Client: What is the target, and where does the binder sit on it?

Consultant: It is a Hedgehog/Intein (Hint) domain-containing protein from Alphaproteobacteria, possibly just one domain of it. The site combines a largely nonpolar loop, a helix bearing a glutamate between small alanines, and a strand region carrying an arginine.

Client: Here is the target sequence: MALSFPLTHAQFWGLLPISSCIFDPREAVTSSRTRGGQTLRAERAARLWAAEVRLGPMIPAEAAAVLPLINLLRGGAGSFMASDPMRQAPRNDPAGTALGSAAPSISALSSNSRELALKGLPSGYMLQRGDLLAFSYGTSPIRYALHQIVNASVKANASGITPNIEVVPPIRPGAVVDAAVSLIQPACKMEIEPGSYQAGSLRSGGLVEGVSFSIQQTLR

And here is the starting minibinder, 92 residues long: MDKEKLKKSIDLVMEYAKDQDEVKDHQWFYDEEELEDGEIEYRLLISLELKDGRFARVDIEGNESEFKRQLDKFIDFAEKNYDNILDYLLHL

How do they meet?

Consultant: Through three binder strands. The first faces target I59, R203, G205 and L207, the second faces target P57, I59 and E62, and the third reaches target P17, P57, A61, E62 and A65. Every structure and binding outcome here is a prediction from a modelled interface, not a measurement. Each mutant is compared with the template, meaning the best design so far.

Client: What do R54P and D59N do together?

Consultant: Predicted affinity stays about the same, so neither is kept. On the third strand, binder R54 only grazes target L15, and proline likewise brushes G14 and L15. Binder N59 rests more fully on target P57 than the aspartate does, with no evident net benefit.

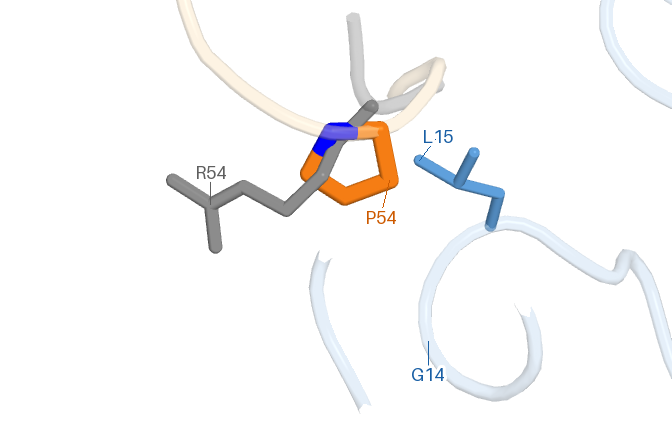
R54P near target G14 and L15, with the old side chain gray, the new one orange and target residues blue. Throughout, dashed lines are the polar contacts of just the one model drawn; the text follows the consensus of the predictions, so the two can differ.

Client: What about F29Y, on the first strand?

Consultant: It is expected to make little difference, and the template stands. Binder F29 lies against target G205 and L207. Tyrosine keeps L207 and trades the G205 contact for a hydrogen bond to target R203, perhaps an even exchange.

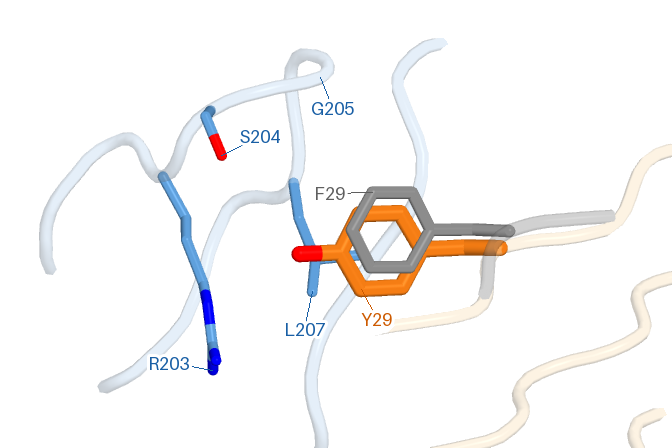
F29Y beside target R203, S204, G205 and L207.

Client: And E33D with S47A?

Consultant: The pair is predicted to diminish binding and is dropped. Binder E33, on the first strand, forms a salt bridge with target R203, while binder S47, on the second, hydrogen-bonds to target E62. Aspartate shortens the reach and alanine removes the hydroxyl. Either could matter, but the mutant has no reliable placement to inspect.

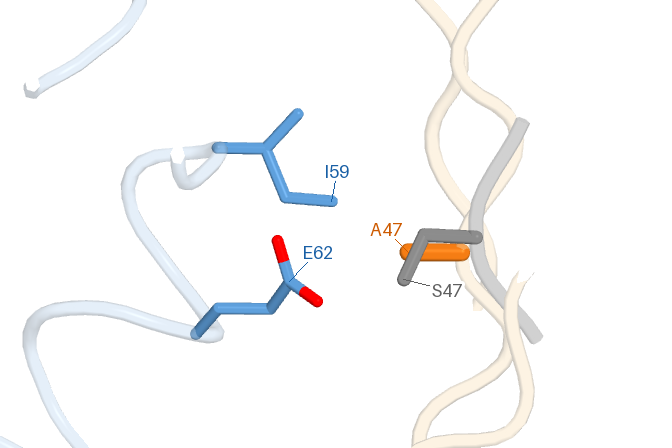
S47A with target I59 and E62.

Client: How do D31A and F55E fare?

Consultant: The modelled interface deteriorates sharply, leaving the binder's position uncertain. In the template, binder D31 pairs with target R203, and F55, on the third strand, covers target A61, E62 and A65. The edits remove a salt-bridging charge and put an acid near E62. Both are plausible costs, and this mutant cannot separate them.

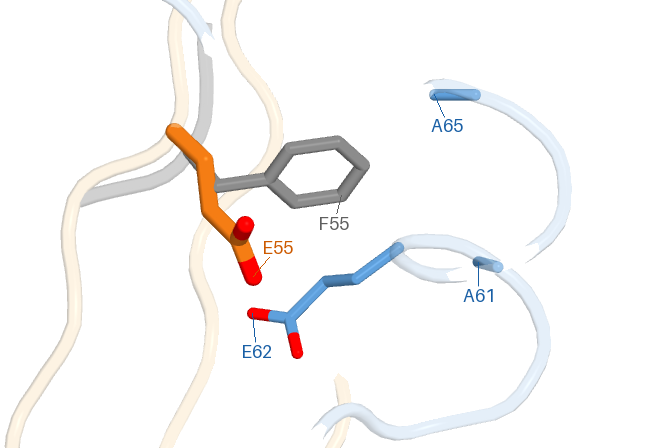
F55E laid onto the template's pose, near target A61, E62 and A65.

Client: What happens with S47M alone?

Consultant: Predicted affinity decreases greatly, and no dependable bound arrangement emerges. Methionine cannot replace serine's hydrogen bond to target E62, and its longer side chain probably crowds that spot.

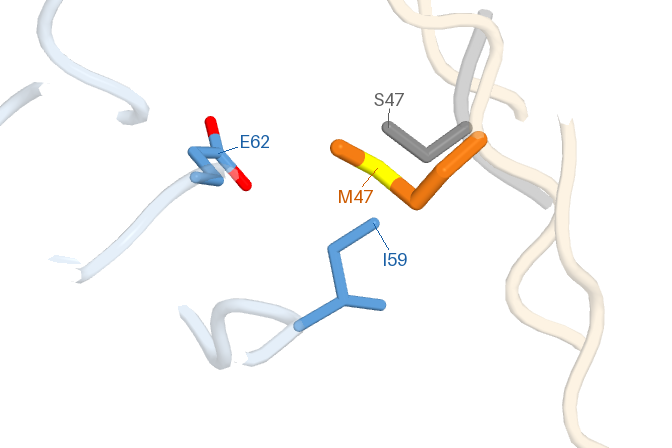
S47M next to target I59 and E62.

Client: And L45R, on the same strand?

Consultant: It is expected to hurt badly. Binder L45 makes a hydrophobic contact with target I59. The mutant cannot be placed with confidence, but arginine would presumably bring a charge into a nonpolar patch, where shedding its water is costly.

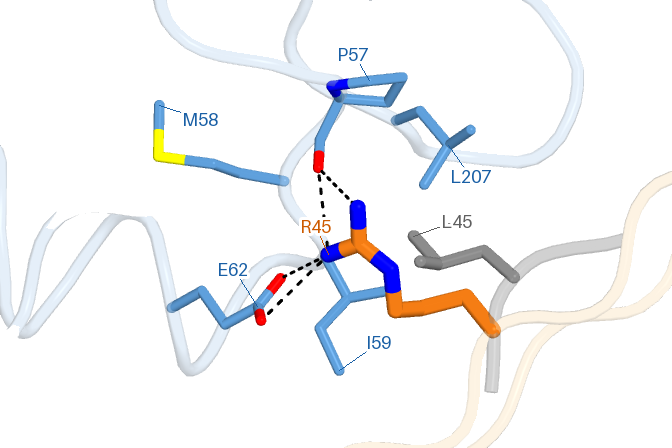
L45R among target P57, M58, I59, E62 and L207.

Client: What does R57H do?

Consultant: It is predicted to impair binding, so arginine stays. From the third strand, binder R57 leans on target P17 and E62, hydrogen-bonds to the backbone of target P57 and forms a salt bridge with E62. Histidine is shorter and mostly neutral, so it probably cannot do all these jobs, though its own contacts are unresolved.

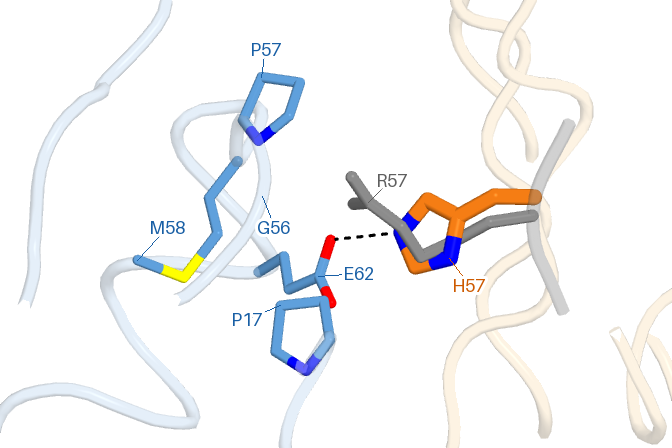
R57H with target P17, G56, P57, M58 and E62.

Client: How about Q27Y, on the first strand?

Consultant: This edit is predicted to boost binding, and it joins the template. Binder Q27 sits against target I59, whereas tyrosine reaches both I59 and A61. The ring likely covers this nonpolar surface better than a flexible, polar amide.

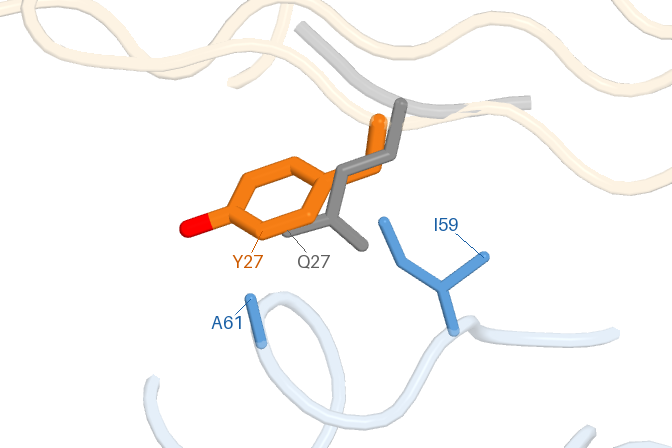
Q27Y beside target I59 and A61.

Client: What if that position then takes Y27L?

Consultant: Predicted affinity is essentially unchanged, and Y27 remains. Leucine touches target A61 but gives up I59. Elsewhere, binder F29 picks up target I59 and binder L45 gains target P57, while binder F55 loses target A61. The neighbors seem to compensate, suggesting that nonpolar bulk matters more here than the ring itself.

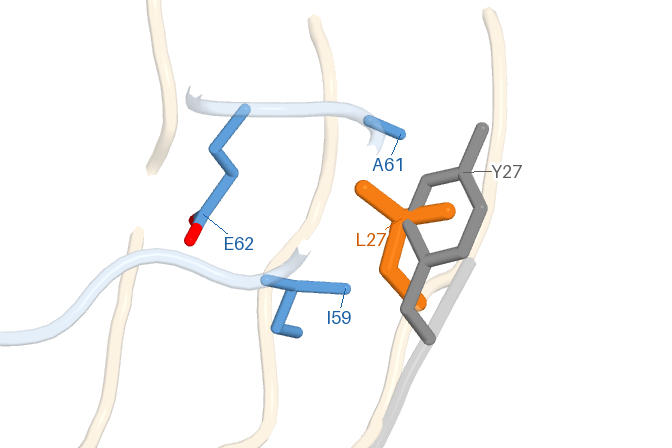
Y27L near target I59, A61 and E62.

Client: What comes of F55R with R57P?

Consultant: Together they are predicted to diminish binding severely, with no trustworthy pose. The binder loses the ring over the target helix and the arginine that pairs with target E62. Proline also lacks the backbone NH used in strand pairing, so it may distort the sheet. Each edit's share is unknown.

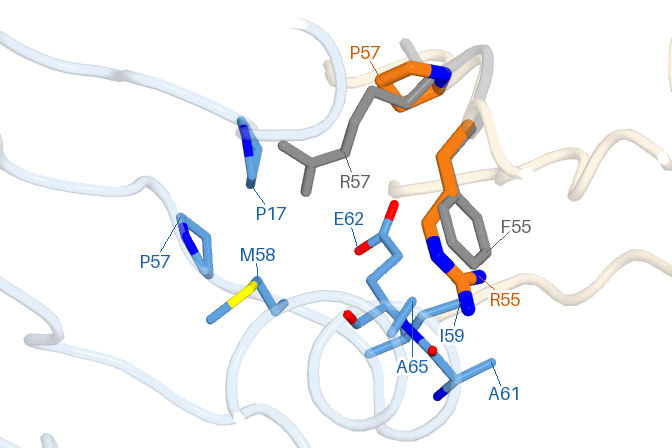
F55R and R57P laid onto the template's pose, near target P17, P57, A61, E62 and A65.

Client: And E49D with F55L?

Consultant: Predicted affinity decreases steeply, and the binding geometry is unclear. Binder E49, on the second strand, only skims target A61, while binder F55 spans target A61, E62 and A65. Leucine may be too small to replace that flat ring, although a cost from E49D cannot be excluded.

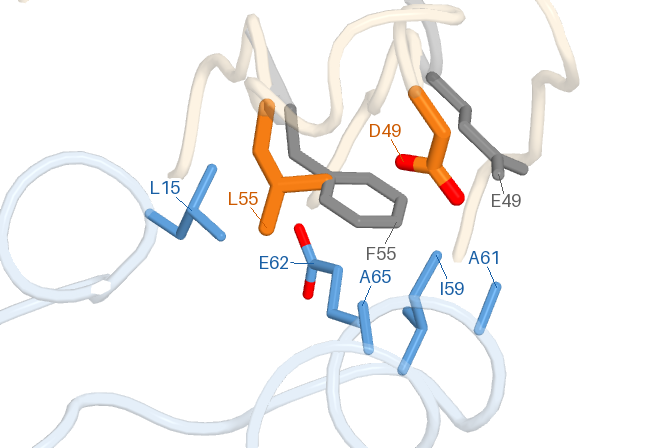
F55L and E49D laid onto the template's pose, near target L15, I59, A61, E62 and A65.

Client: How does S47Q compare?

Consultant: It is predicted to impair binding heavily, and no convincing complex results. Glutamine could in principle hydrogen-bond to target E62 as serine does, yet it fares like methionine. That points to limited room at this position.

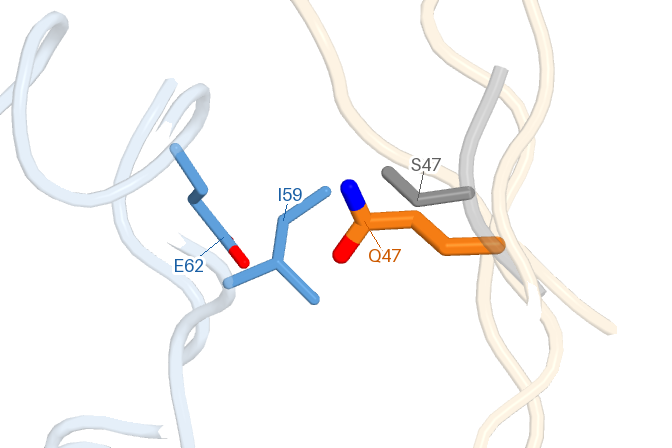
S47Q with target I59 and E62.

Client: What about R69S?

Consultant: The modelled interface holds steady, and the edit is left out. This position, in the binder's second helix, has no lasting contact with the target as either residue.

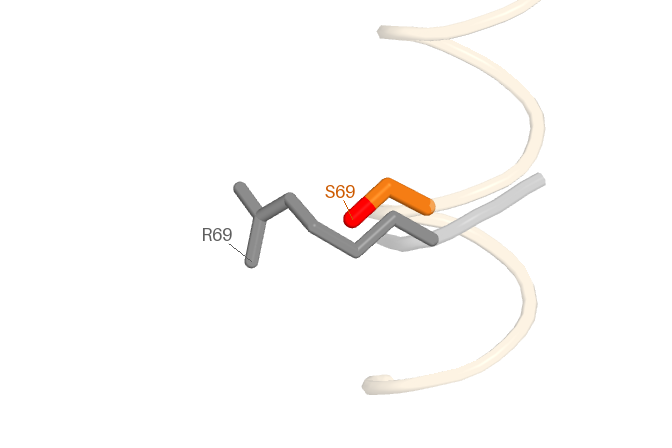
R69S, with no target residue close enough to be drawn.

Client: What do F29Y and L92N do together?

Consultant: The modelled interface improves, and both enter the template. Binder Y29 keeps target G205 and L207, adds I59 and hydrogen-bonds to the backbone of target S204. Binder R43 also gains a salt bridge with target E209, and binder L45 reaches target P57. Position 92, at the binder's tail, makes no steady contact before or after.

The contacts point toward Y29, but F29Y alone is neutral in the starting design. Neighboring Y27 may change how it settles, or L92N may contribute indirectly, so neither edit earns sole credit.

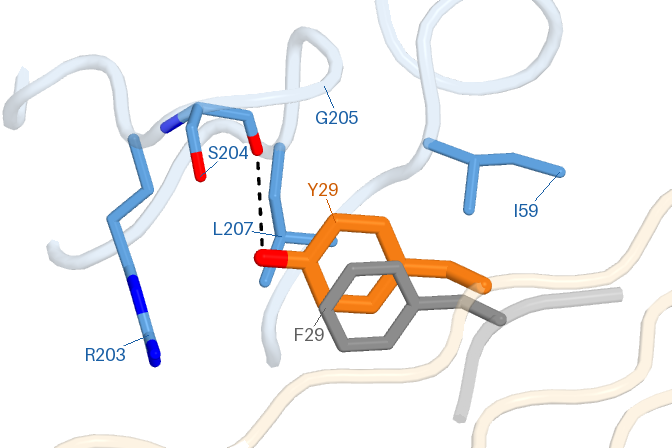
F29Y among target I59, R203, S204, G205 and L207.

Client: And R43I, on the second strand?

Consultant: Predicted affinity increases, so I43 is carried forward. Binder R43 touches target P57 and pairs with E209, but it also lies near the positive target R203. Isoleucine keeps only the P57 contact, while binder D31 now nestles against target R203 and binder E61 against target P57. Relieving the charge repulsion plausibly outweighs losing the salt bridge.

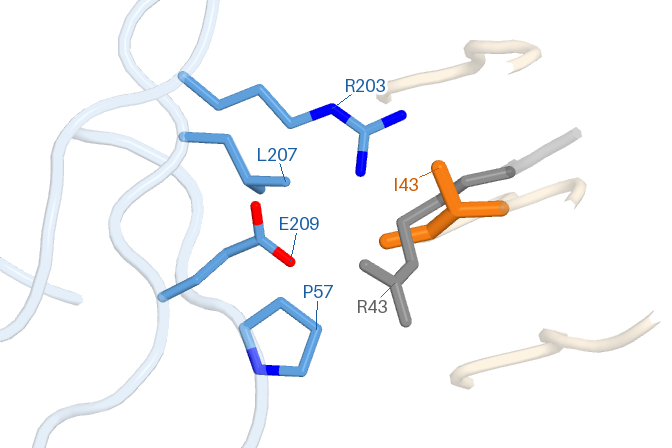
R43I near target P57, R203, L207 and E209.

Client: What does G53A do?

Consultant: It is expected to neither help nor hurt, so glycine stays. Either residue at this third-strand position makes only glancing contact with target L15.

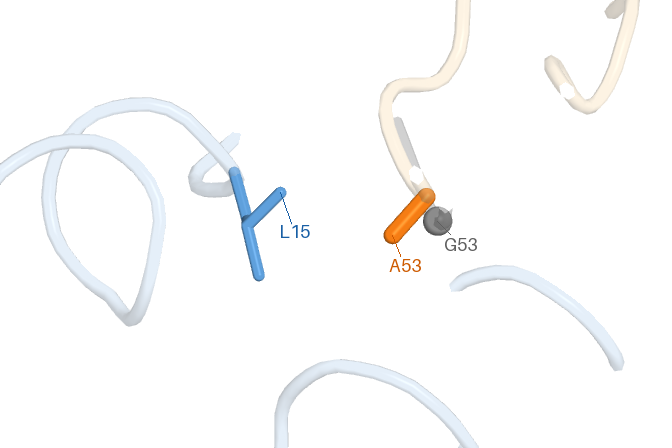
G53A beside target L15.

Client: How about Y29K with F55N?

Consultant: They are expected to hurt greatly, and the binder has no well-defined placement. Two aromatic contacts go at once: binder Y29 on target I59, G205 and L207, and binder F55 on the target helix. Lysine may also repel target R203, and asparagine offers little nonpolar surface, but the effects are not separable.

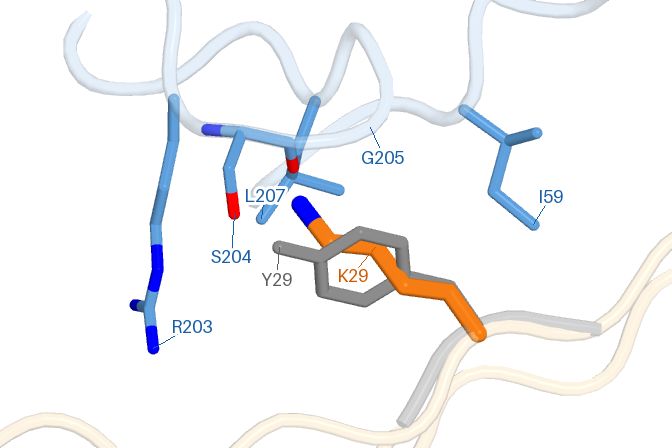
Y29K laid onto the template's pose, near target I59, R203, S204, G205 and L207.

Client: And I43K?

Consultant: The modelled interface deteriorates drastically, so I43 stays. Lysine leaves target P57 for L207 and a salt bridge with E209, bringing positive charge back near target R203. Packing is also lost between binder D31 and target R203, binder L45 and target P57, and binder R57 and target E62. As with arginine, pairing with E209 apparently does not repay the repulsion.

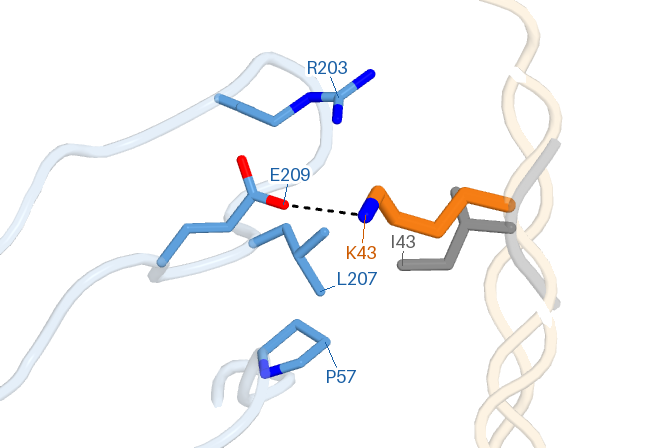
I43K with target P57, R203, L207 and E209.

Client: Which design comes out best overall?

Consultant: The one carrying Q27Y, F29Y, R43I and L92N. Its predicted binding is far better than the starting design's, and its interface is modelled with confidence. Its sequence is: MDKEKLKKSIDLVMEYAKDQDEVKDHYWYYDEEELEDGEIEYILLISLELKDGRFARVDIEGNESEFKRQLDKFIDFAEKNYDNILDYLLHN

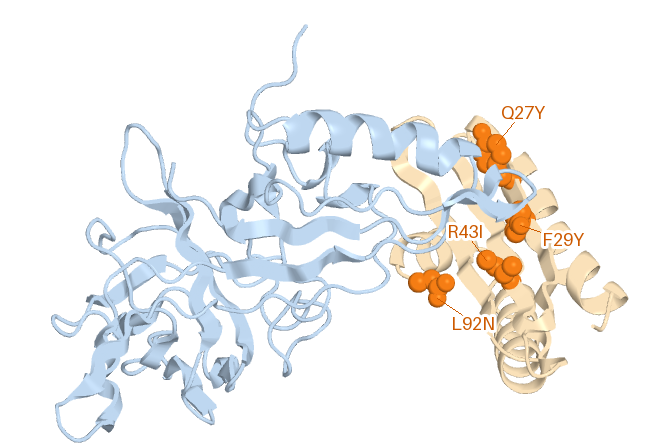
The whole final complex, with the target pale blue, the binder pale orange and side chains that differ from the start as orange spheres.

Client: So what does this target want from a binder?

Consultant: The predictions favor nonpolar cover over target P57, I59, A61 and L207. On the binder, that means tyrosine or leucine at 27, an aromatic ring at 29 (tyrosine in the best design), isoleucine at 43 and leucine at 45. They also favor keeping F55 against the target helix, though it is only ever replaced alongside another edit.

Two target charges have partners in the favored design: E62 meets the binder's small S47 and long, positive R57, while R203 meets the binder's acidic D31 and E33. Binder positions 53, 54, 59 and 69 appear tolerant of the edits tried. The predictions argue against positive charge at 43 or 45, longer side chains at 47, and giving up the arginine at 57.